# Recognizing a charged, proline-bearing surface of VapC

A surface that mixes charged side chains with prolines poses an awkward chemical problem. Charged groups are costly to take out of water unless they find polar partners, while proline rings offer only small, rigid, nonpolar patches. Such a site on the tRNA(fMet)-specific endonuclease VapC, from unclassified Acidobacteriota, was the target of an 89-residue minibinder. All structures and effects on binding described here came from calculation, and none was measured.

Target sequence: MSRALVLDTNVLVSAALKPESDLARIVEKVLLRQAPLYVCPSIVAEYREVLNRPKFRPKGLPPAWLPRLLQVAFHEPEPAPWPLEGLDPDDLVFLGLAKATGAVLVTGNLGHFPEAIREGVVVYTPGEYLKISA

Starting binder: SQEEEDDYLAIEAMMEVLREMFGEEGEKVAEKIKEVVEKLKKEGKSAEEILDAADEVAMEFLKGRRRASLEFNKKVMKRYEELKEAKKQ

Predicted structure:
Amino acid sequence: MSRALVLDTNVLVSAALKPESDLARIVEKVLLRQAPLYVCPSIVAEYREVLNRPKFRPKGLPPAWLPRLLQVAFHEPEPAPWPLEGLDPDDLVFLGLAKATGAVLVTGNLGHFPEAIREGVVVYTPGEYLKISA
Amino acid sequence: SQEEEDDYLAIEAMMEVLREMFGEEGEKVAEKIKEVVEKLKKEGKSAEEILDAADEVAMEFLKGRRRASLEFNKKVMKRYEELKEAKKQ
């Protein structure tokens, strides 16, 4: 069983667009129940909003696996507001959920989650996550 | 090609839904999208590049309007599928 994780939305987008990527491998682990995925209501809403953007529709998004991903995920309540108020709240909920569950946060862009705001949440790139989960 | 045709159908759906949801303001955004499309076609850009540019115009207009953005995405998806189905007939 691999480390439990919270996924930045862009990891799902990249996995859907590039099925041979490290990101797609992470999604596959979740679908096979080899890694626990945590979600909360606002994150589920964001996944659906972003994966349904009109520019992705001709590329066949949303991916056929999205309903199953959400079915196998562990659904948690909305986390407490992150203590660094005034930052972009859409990014902060990922940190809040990872903190509340003890999961690692996986993102393709570490700059969205600067070390100064992580408050002890472990943040990995997809490649880093796969290395520790082998 | 079919892929290029689908990209242009998505742009058309976006413009139609903008007009439907946002009245005069939506018409202005749809007109801006039309102008961007015409310019990029003259520059020889691909349909995919043109769709990306149209999406950027819409997303800038919808910036900070999360409920409206969610409704917009749902309506565009539905309209796109309607346009695509009508084209097959």
């Amino acid at each position: 069983m691999s480390r439990a994780l919270v996924l930045d939305t862009n990891v799902l987008v990249s996995a859907a667009l590039k099925p041979e990527s490290d990101l797609a491998r992470i999604v596959e682990k979740v679908l096979l129940r080899q890694a626990p995925l945590y979600v909360c209501p606002s994150i589920v809403a964001e996944y659906r909003e972003v994966l349904n953007r009109p520019k992705f529709r001709p590329k066949g998004l949303p991916p056929a696996w999205l309903p199953r991903l959400l079915q196998v995920a562990f659904h948690e309540p909305e986390p407490a507001p992150w203590p660094l108020e005034g930052l972009d709240p859409d990014d902060l909920v990922f940190l809040g959920l990872a903190k509340a569950t003890g999961a690692v946060l996986v993102t393709g862009n570490l700059g969205h989650f600067p070390e100064a705001i992580r408050e002890g949440v472990v943040v990995y790139t997809p490649g880093e996550y796969l290395k520790i989960s082998a | 090609s079919q892929e290029e045709e689908d990209d242009y159908l998505a742009i058309e759906a976006m413009m139609e839904v903008l007009r439907e949801m946002f009245g005069e303001e939506g018409e202005k955004v749809a007109e801006k999208i039309k102008e961007v499309v015409e310019k990029l076609k003259k520059e020889g850009k691909s349909a995919e590049e043109i769709l990306d540019a149209a999406d950027e115009v819409a997303m800038e207009f919808l910036k900070g309007r999360r409920r409206a953005s969610l409704e917009f995405n749902k309506k565009v998806m539905k309209r796109y599928e309607e346009l695509k189905e009508a084209k097959k007939q």

The site was largely helical, running from the target's S42, A45 and acidic E46 and E49, through N52, to a stretch where P54 and P58 lay among basic R53, K55, R57 and K59. The binder faced it with helices 1, 3 and 4. At each step, a script made one or more mutations in the template, meaning the best design so far, and the variant was compared with that template.

## Helix 4 opposite the target's prolines and R57

Step 1, Y80F, probably weakened predicted binding. On the binder's helix 4, Y80 had rested against the target's R57 and P58, but with phenylalanine the complex could not be modelled reliably. The missing hydroxyl may have mattered, although no hydrogen bond to the target accounted for its role. The template kept tyrosine.

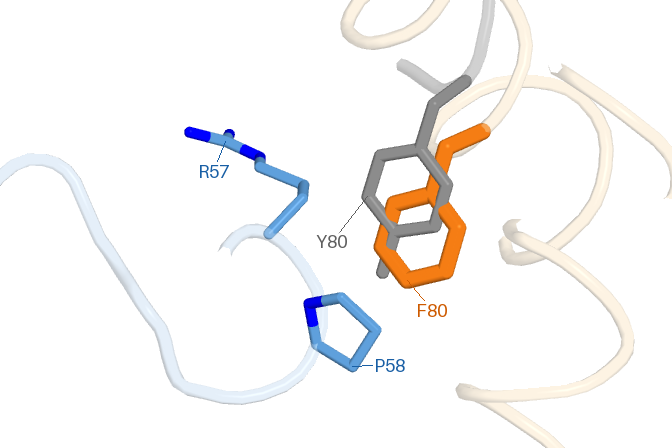
Y80F is shown beside target R57 and P58, with the old side chain gray, the new one orange and the target's residues blue. In every panel, a dashed line is a polar contact in that particular model; the description keeps to bonds found in a majority of the models.

With V76A in step 2, predicted affinity rose sharply. Valine and alanine at this helix 4 position both touched the target's P54. After the mutation, binder N73 also reached P54 and binder M77 met target N52, while binder L51 lost touch with target P58. The smaller side chain plausibly let the helix settle closer around the rigid proline ring. V76A entered the template.

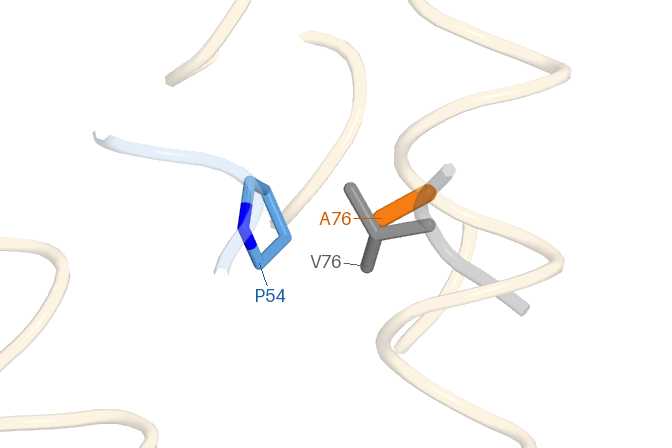
V76A is shown with target P54.

Step 3, M77A, also came out ahead in the prediction. One position further along helix 4, methionine had lain against the target's N52 and R57, and alanine retained only the R57 contact. The contacts alone did not explain the gain, though a long, flexible methionine may have been costly to accommodate. The mutation was carried forward.

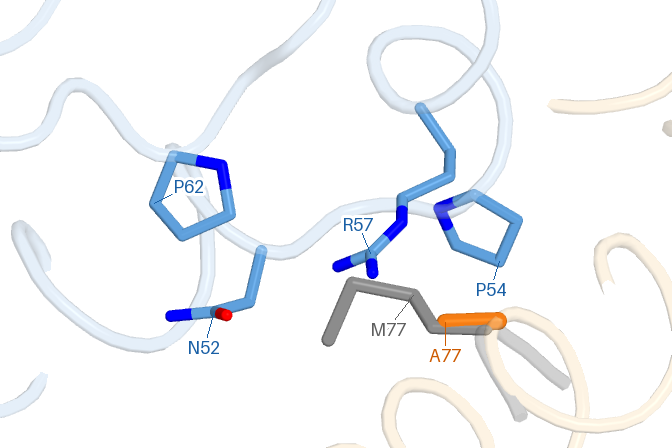
M77A is shown among target N52, P54, R57 and P62.

Step 4 combined A10V+M59Q+A77I, and predicted binding was stronger. On helix 1, V10 touched both target prolines, P54 and P58, where alanine had reached only P58. On helix 3, Q59 preserved methionine's contact with target R53 and added a hydrogen bond, an amide oxygen being a natural partner for arginine. On helix 4, I77 touched target P54 as well as R57.

Elsewhere, binder D6 gained contact with target P58 as binder Y80 lost it, and the salt bridges from binder D55 to target R53 and from binder R66 to target E49 disappeared. Better coverage of the prolines and the new hydrogen bond may have outweighed those losses, but no single mutation could be credited. All three joined the template.

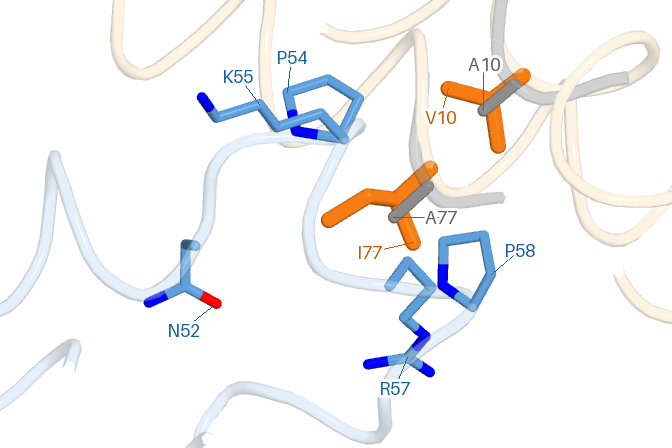
A10V and A77I are shown with target N52, P54, K55, R57 and P58.

## Along the site from target E49 to K59

In step 5, S69A+E81F left predicted affinity about the same. Both mutations traded a polar interaction on helix 4 for simple packing: A69 touched target E49 without serine's hydrogen bond, and F81 lay against target R57 without glutamate's salt bridge. Binder N73 meanwhile gained a hydrogen bond to E49 and a contact with target R53, which may have compensated. Neither mutation was kept.

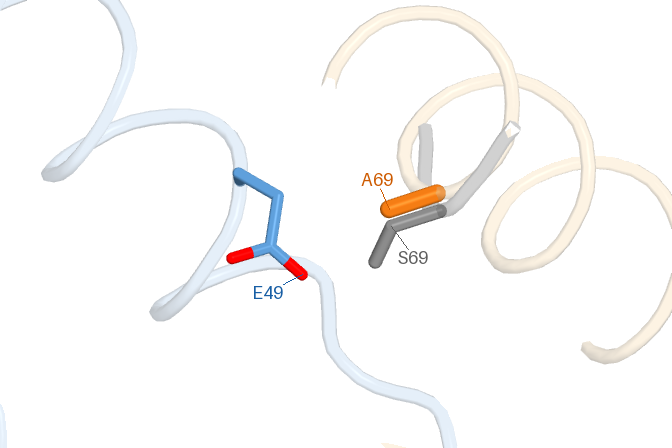
S69A is shown next to target E49.

A76L, in step 6, was strongly disfavored by the calculation. Leucine still touched the target's P54, but binder M14 lost that proline, and binder Q59 lost both its hydrogen bond and its packing with target R53. Alanine had now outperformed both valine and leucine, suggesting that bulk at this position wedged neighboring parts of the interface apart. A76 stayed.

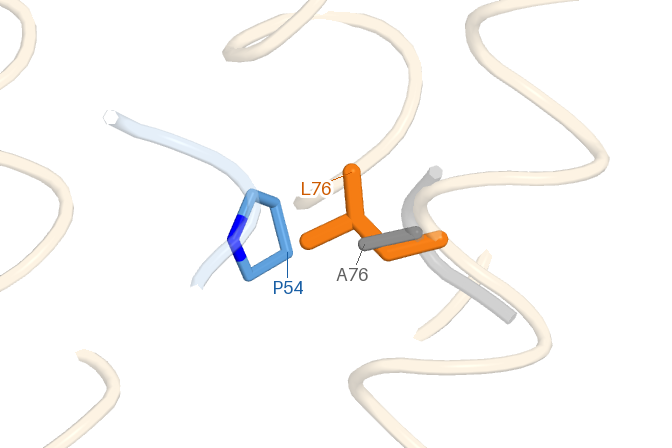
A76L is shown with target P54.

Step 7 introduced L51E+R66E, and predicted affinity fell. On helix 3, E51 lay against target K55 as leucine had, without forming a salt bridge. On helix 4, R66 had hydrogen-bonded to the backbone of target A45 and touched A45 and E46, whereas E66 made no lasting contact. Binder F72 also lost target P54, although binder N73 and Y80 gained contacts. Reversing a positive charge beside the target's acidic patch was a plausible cause, but the mutations were not separated. Both were discarded.

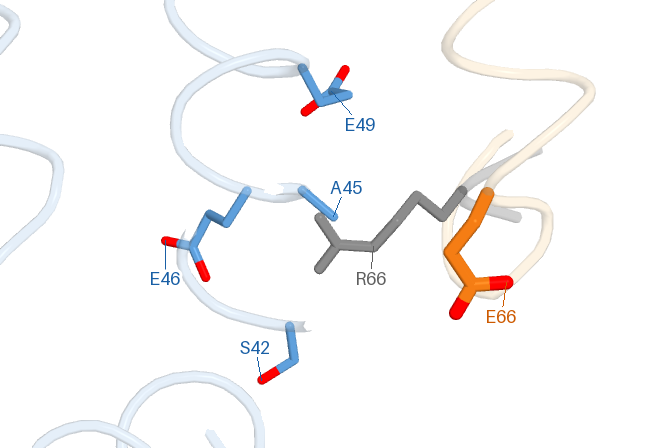
R66E is shown with target S42, A45, E46 and E49.

The pair D7Y+L70H came out level with the template in the prediction at step 8. On helix 1, D7 had only grazed target P58, while tyrosine lay against both P58 and K59. On helix 4, histidine gave up leucine's contact with target E49. The gain and loss may have cancelled, or both may have been unimportant. The template was unchanged.

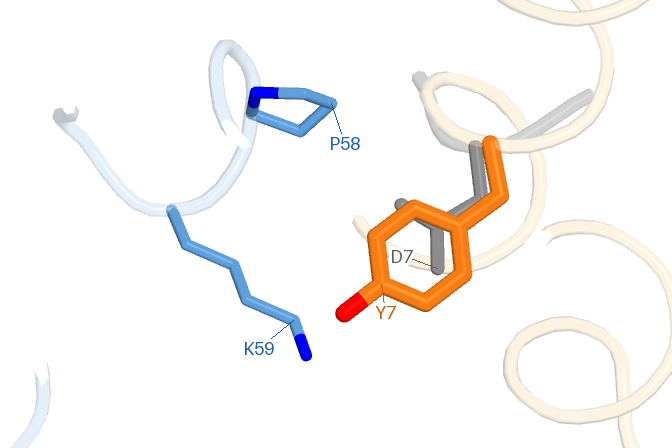
D7Y is shown beside target P58 and K59.

Step 9, E81D, made no appreciable difference to predicted binding. The shorter acid still formed the salt bridge to target R57, whose long side chain could presumably adjust to it. Binder I77 lost its contact with target P54 at no evident cost. Glutamate was retained.

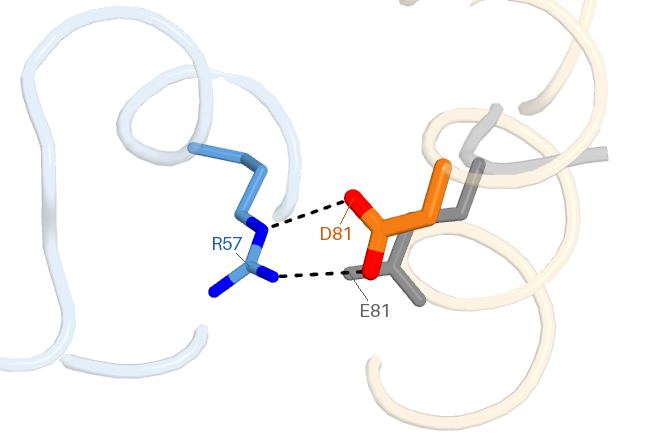
E81D is shown with target R57.

## Helix 4 opposite target E49 through P54

Predicted binding was much weaker after step 10, D7A+N73D+Y80F. In the template, binder N73 had hydrogen-bonded to the backbone of target E49 and nestled against N52 and P54. Binder D7 had brushed target P58, and binder Y80 had leaned on target R57. The variant could not be placed on the target with confidence, so its contacts were unknown.

Aspartate resembles asparagine in shape but cannot donate a side-chain hydrogen bond to a backbone carbonyl, and here it would have brought negative charge near target E49. That was only a possible explanation, especially since Y80F alone had already left the placement uncertain. None of these mutations was adopted.

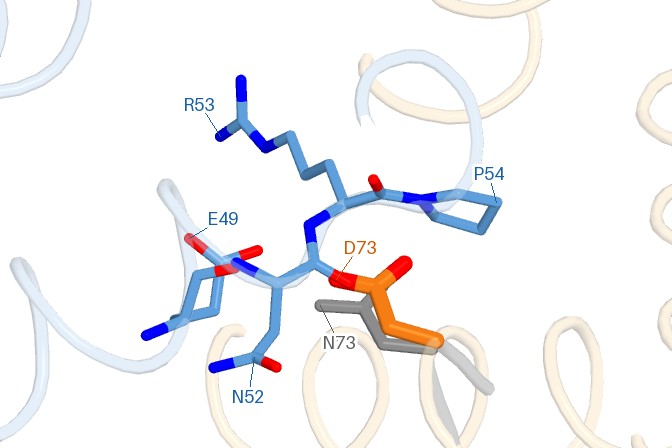
N73D is laid onto the earlier design's pose, beside target E49, N52, R53 and P54.

Step 11, A47G+R66P+N73E, came out far behind in the prediction. E73 still touched target P54, but it lost asparagine's backbone hydrogen bond and its contact with target N52, and it put a carboxylate close to that of target E49. P66 lost arginine's hold on target A45 and E46. Position 47, on helix 3, made no persistent contact before or after.

The losses extended to binder M14's contact with target P54 and the hydrogen bonds from binder Q59 and S69 to target R53 and E49, respectively. Charge repulsion probably contributed, though glycine and proline can also destabilize helices. The template remained as it was.

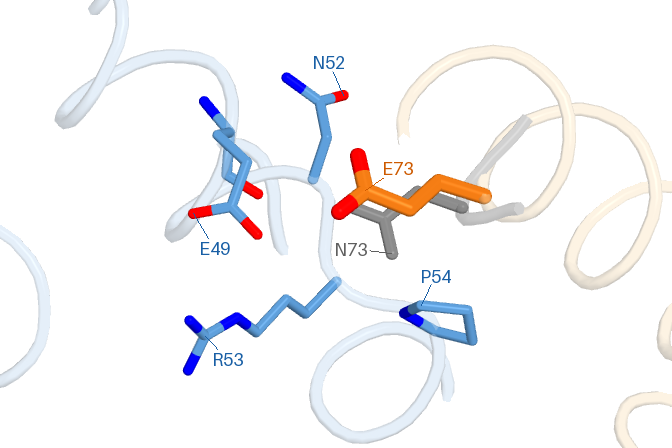
N73E is shown among target E49, N52, R53 and P54.

In step 12, L70N+I77T was favored by the calculation. Both mutations replaced hydrophobic side chains on helix 4 with polar ones. N70 only skimmed target E49, against which leucine had packed, and T77 kept target R57 but released P54. Binder N73 gained contact with target R53 and binder Y80 regained target P58, while binder R66 lost target E46. Less nonpolar bulk beside charged groups may have eased solvation or the seating of the helix, but the individual effects were unresolved. The pair was carried forward.

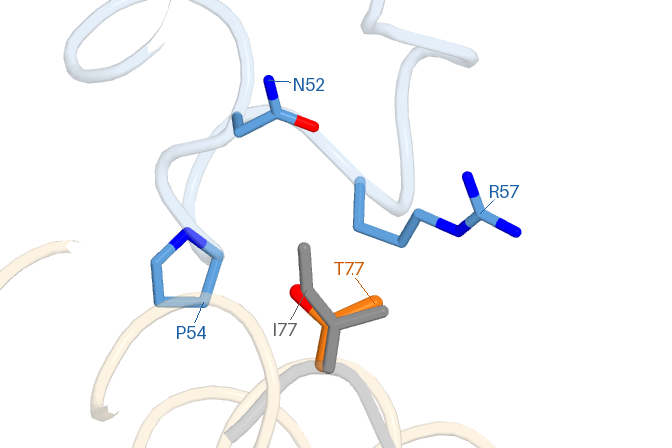
I77T is shown with target N52, P54 and R57.

Step 13 made N73Y alone, and predicted affinity fell steeply. Asparagine had been hydrogen-bonded to the backbone of target E49 while touching N52, R53 and P54. With tyrosine, no dependable model of the complex emerged. This isolated the importance of position 73, where a large aromatic ring probably could neither fit nor reproduce the amide's hydrogen bond. Asparagine stayed.

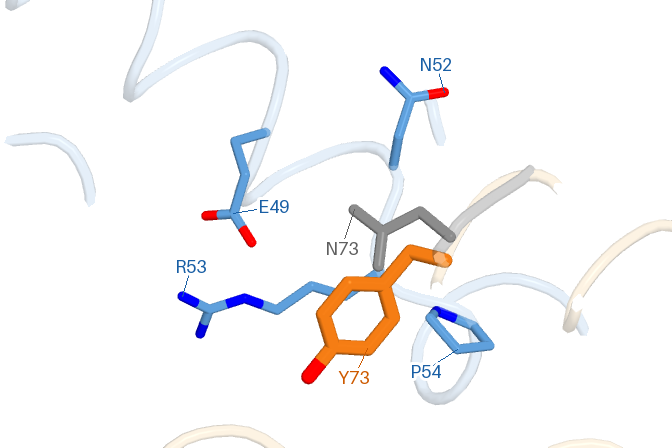
N73Y is laid onto the earlier design's pose, with target E49, N52, R53 and P54.

The calculation also heavily disfavored M14F+S69Y+N73K in step 14. The mutations replaced a helix 1 methionine touching target P54, a serine hydrogen-bonded to target E49, and the asparagine bound to the E49 backbone. The binding geometry was too uncertain to assign new contacts. Lysine might have seemed a suitable partner for the nearby acid, but crowding by any of the three larger side chains could have overridden that attraction. The variant was set aside.

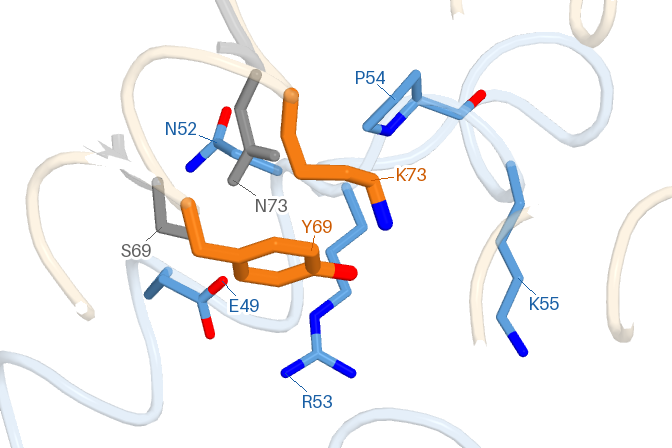
N73K and S69Y are laid onto the earlier design's pose, with target E49, N52, R53, P54 and K55.

## The target's basic side chains K55 and R57

Step 15, L51I, gave weaker predicted binding. Both isomers lay against target K55, whose methylene chain offers nonpolar surface. Binder D6 lost target P58, while binder E48 and T77 gained packing with target K59 and P54, respectively. These shifts did not clearly explain the result, although isoleucine's branch near the backbone may have suited helix 3 less well. Leucine was kept.

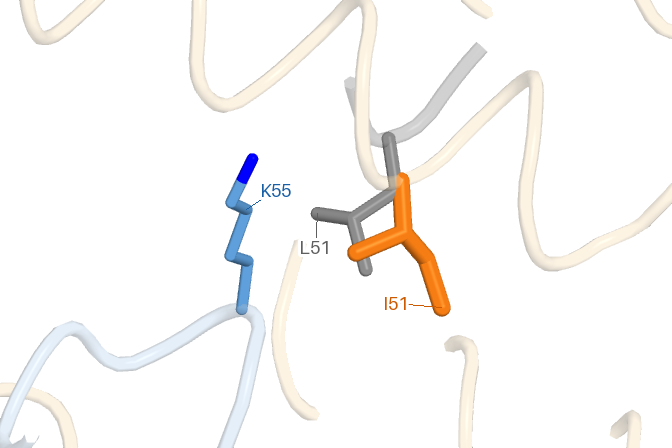
L51I is shown beside target K55.

Step 16 applied E81D to the newer template, and predicted affinity was essentially unchanged. The salt bridge to target R57 again survived, and this time binder T77 gained a contact with target P54. The length of the acid appeared to matter little, and the mutation was not adopted.

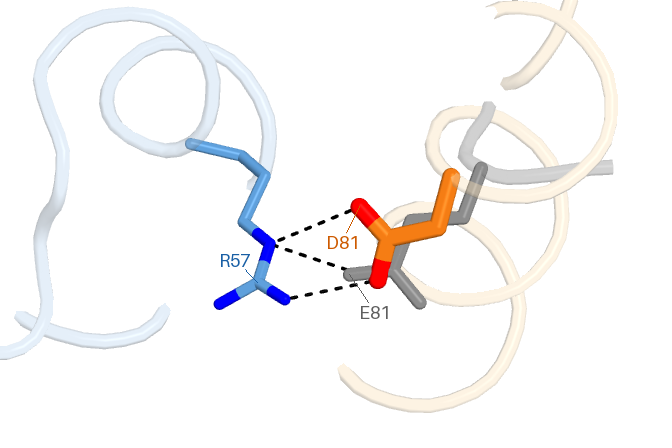
E81D is shown next to target R57.

## The interface as a whole

The best design was the template formed in step 12, which differed from the start by A10V+M59Q+L70N+V76A+M77T. Its predicted binding was far stronger than that of the starting binder, and its interface was modelled with confidence.

Final binder: SQEEEDDYLVIEAMMEVLREMFGEEGEKVAEKIKEVVEKLKKEGKSAEEILDAADEVAQEFLKGRRRASNEFNKKATKRYEELKEAKKQ

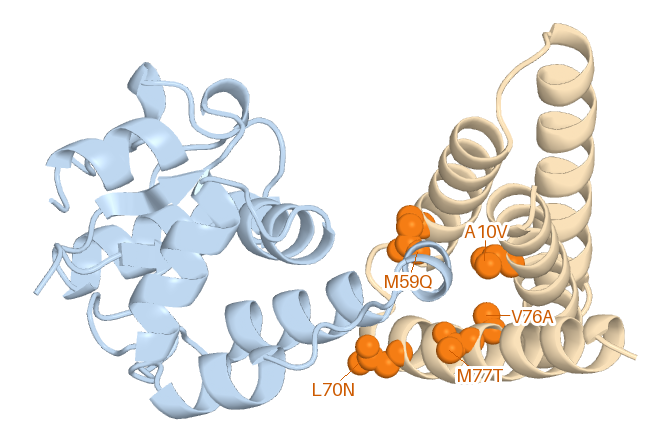
The whole final complex is shown with the target pale blue, the binder pale orange and the side chains that differ from the start as orange spheres.

The predictions favored compact side chains at the center of the binder's helix 4. A76 suited target P54 far better than valine or leucine did. N73 supplied a small, neutral amide that bonded to the backbone of target E49 and fitted against N52, R53 and P54. Every variant that replaced it fell far behind, although only tyrosine was tried alone. Around this center, binder V10, M14 and F72 gave nonpolar cover to target P54, and V10 and Y80 covered target P58, with tyrosine probably preferable to phenylalanine at position 80.

Toward the edges, the favored design met polar groups with polar partners. Binder Q59, R66 and S69 hydrogen-bonded to target R53, the A45 backbone and E49, respectively. Binder D52 and D55 paired with target K55, against which binder L51 packed, and binder E48 paired with target K59. Polar N70 and T77 were favored together, while position 81 tolerated either acid and, alongside S69A, phenylalanine.

The calculations argued against added bulk at binder position 76, large or charged replacements at 73, methionine at 77, isoleucine at 51, and glutamates introduced together at 51 and 66. Above all, they favored a small side chain against target P54 and an asparagine within reach of the target's backbone at E49.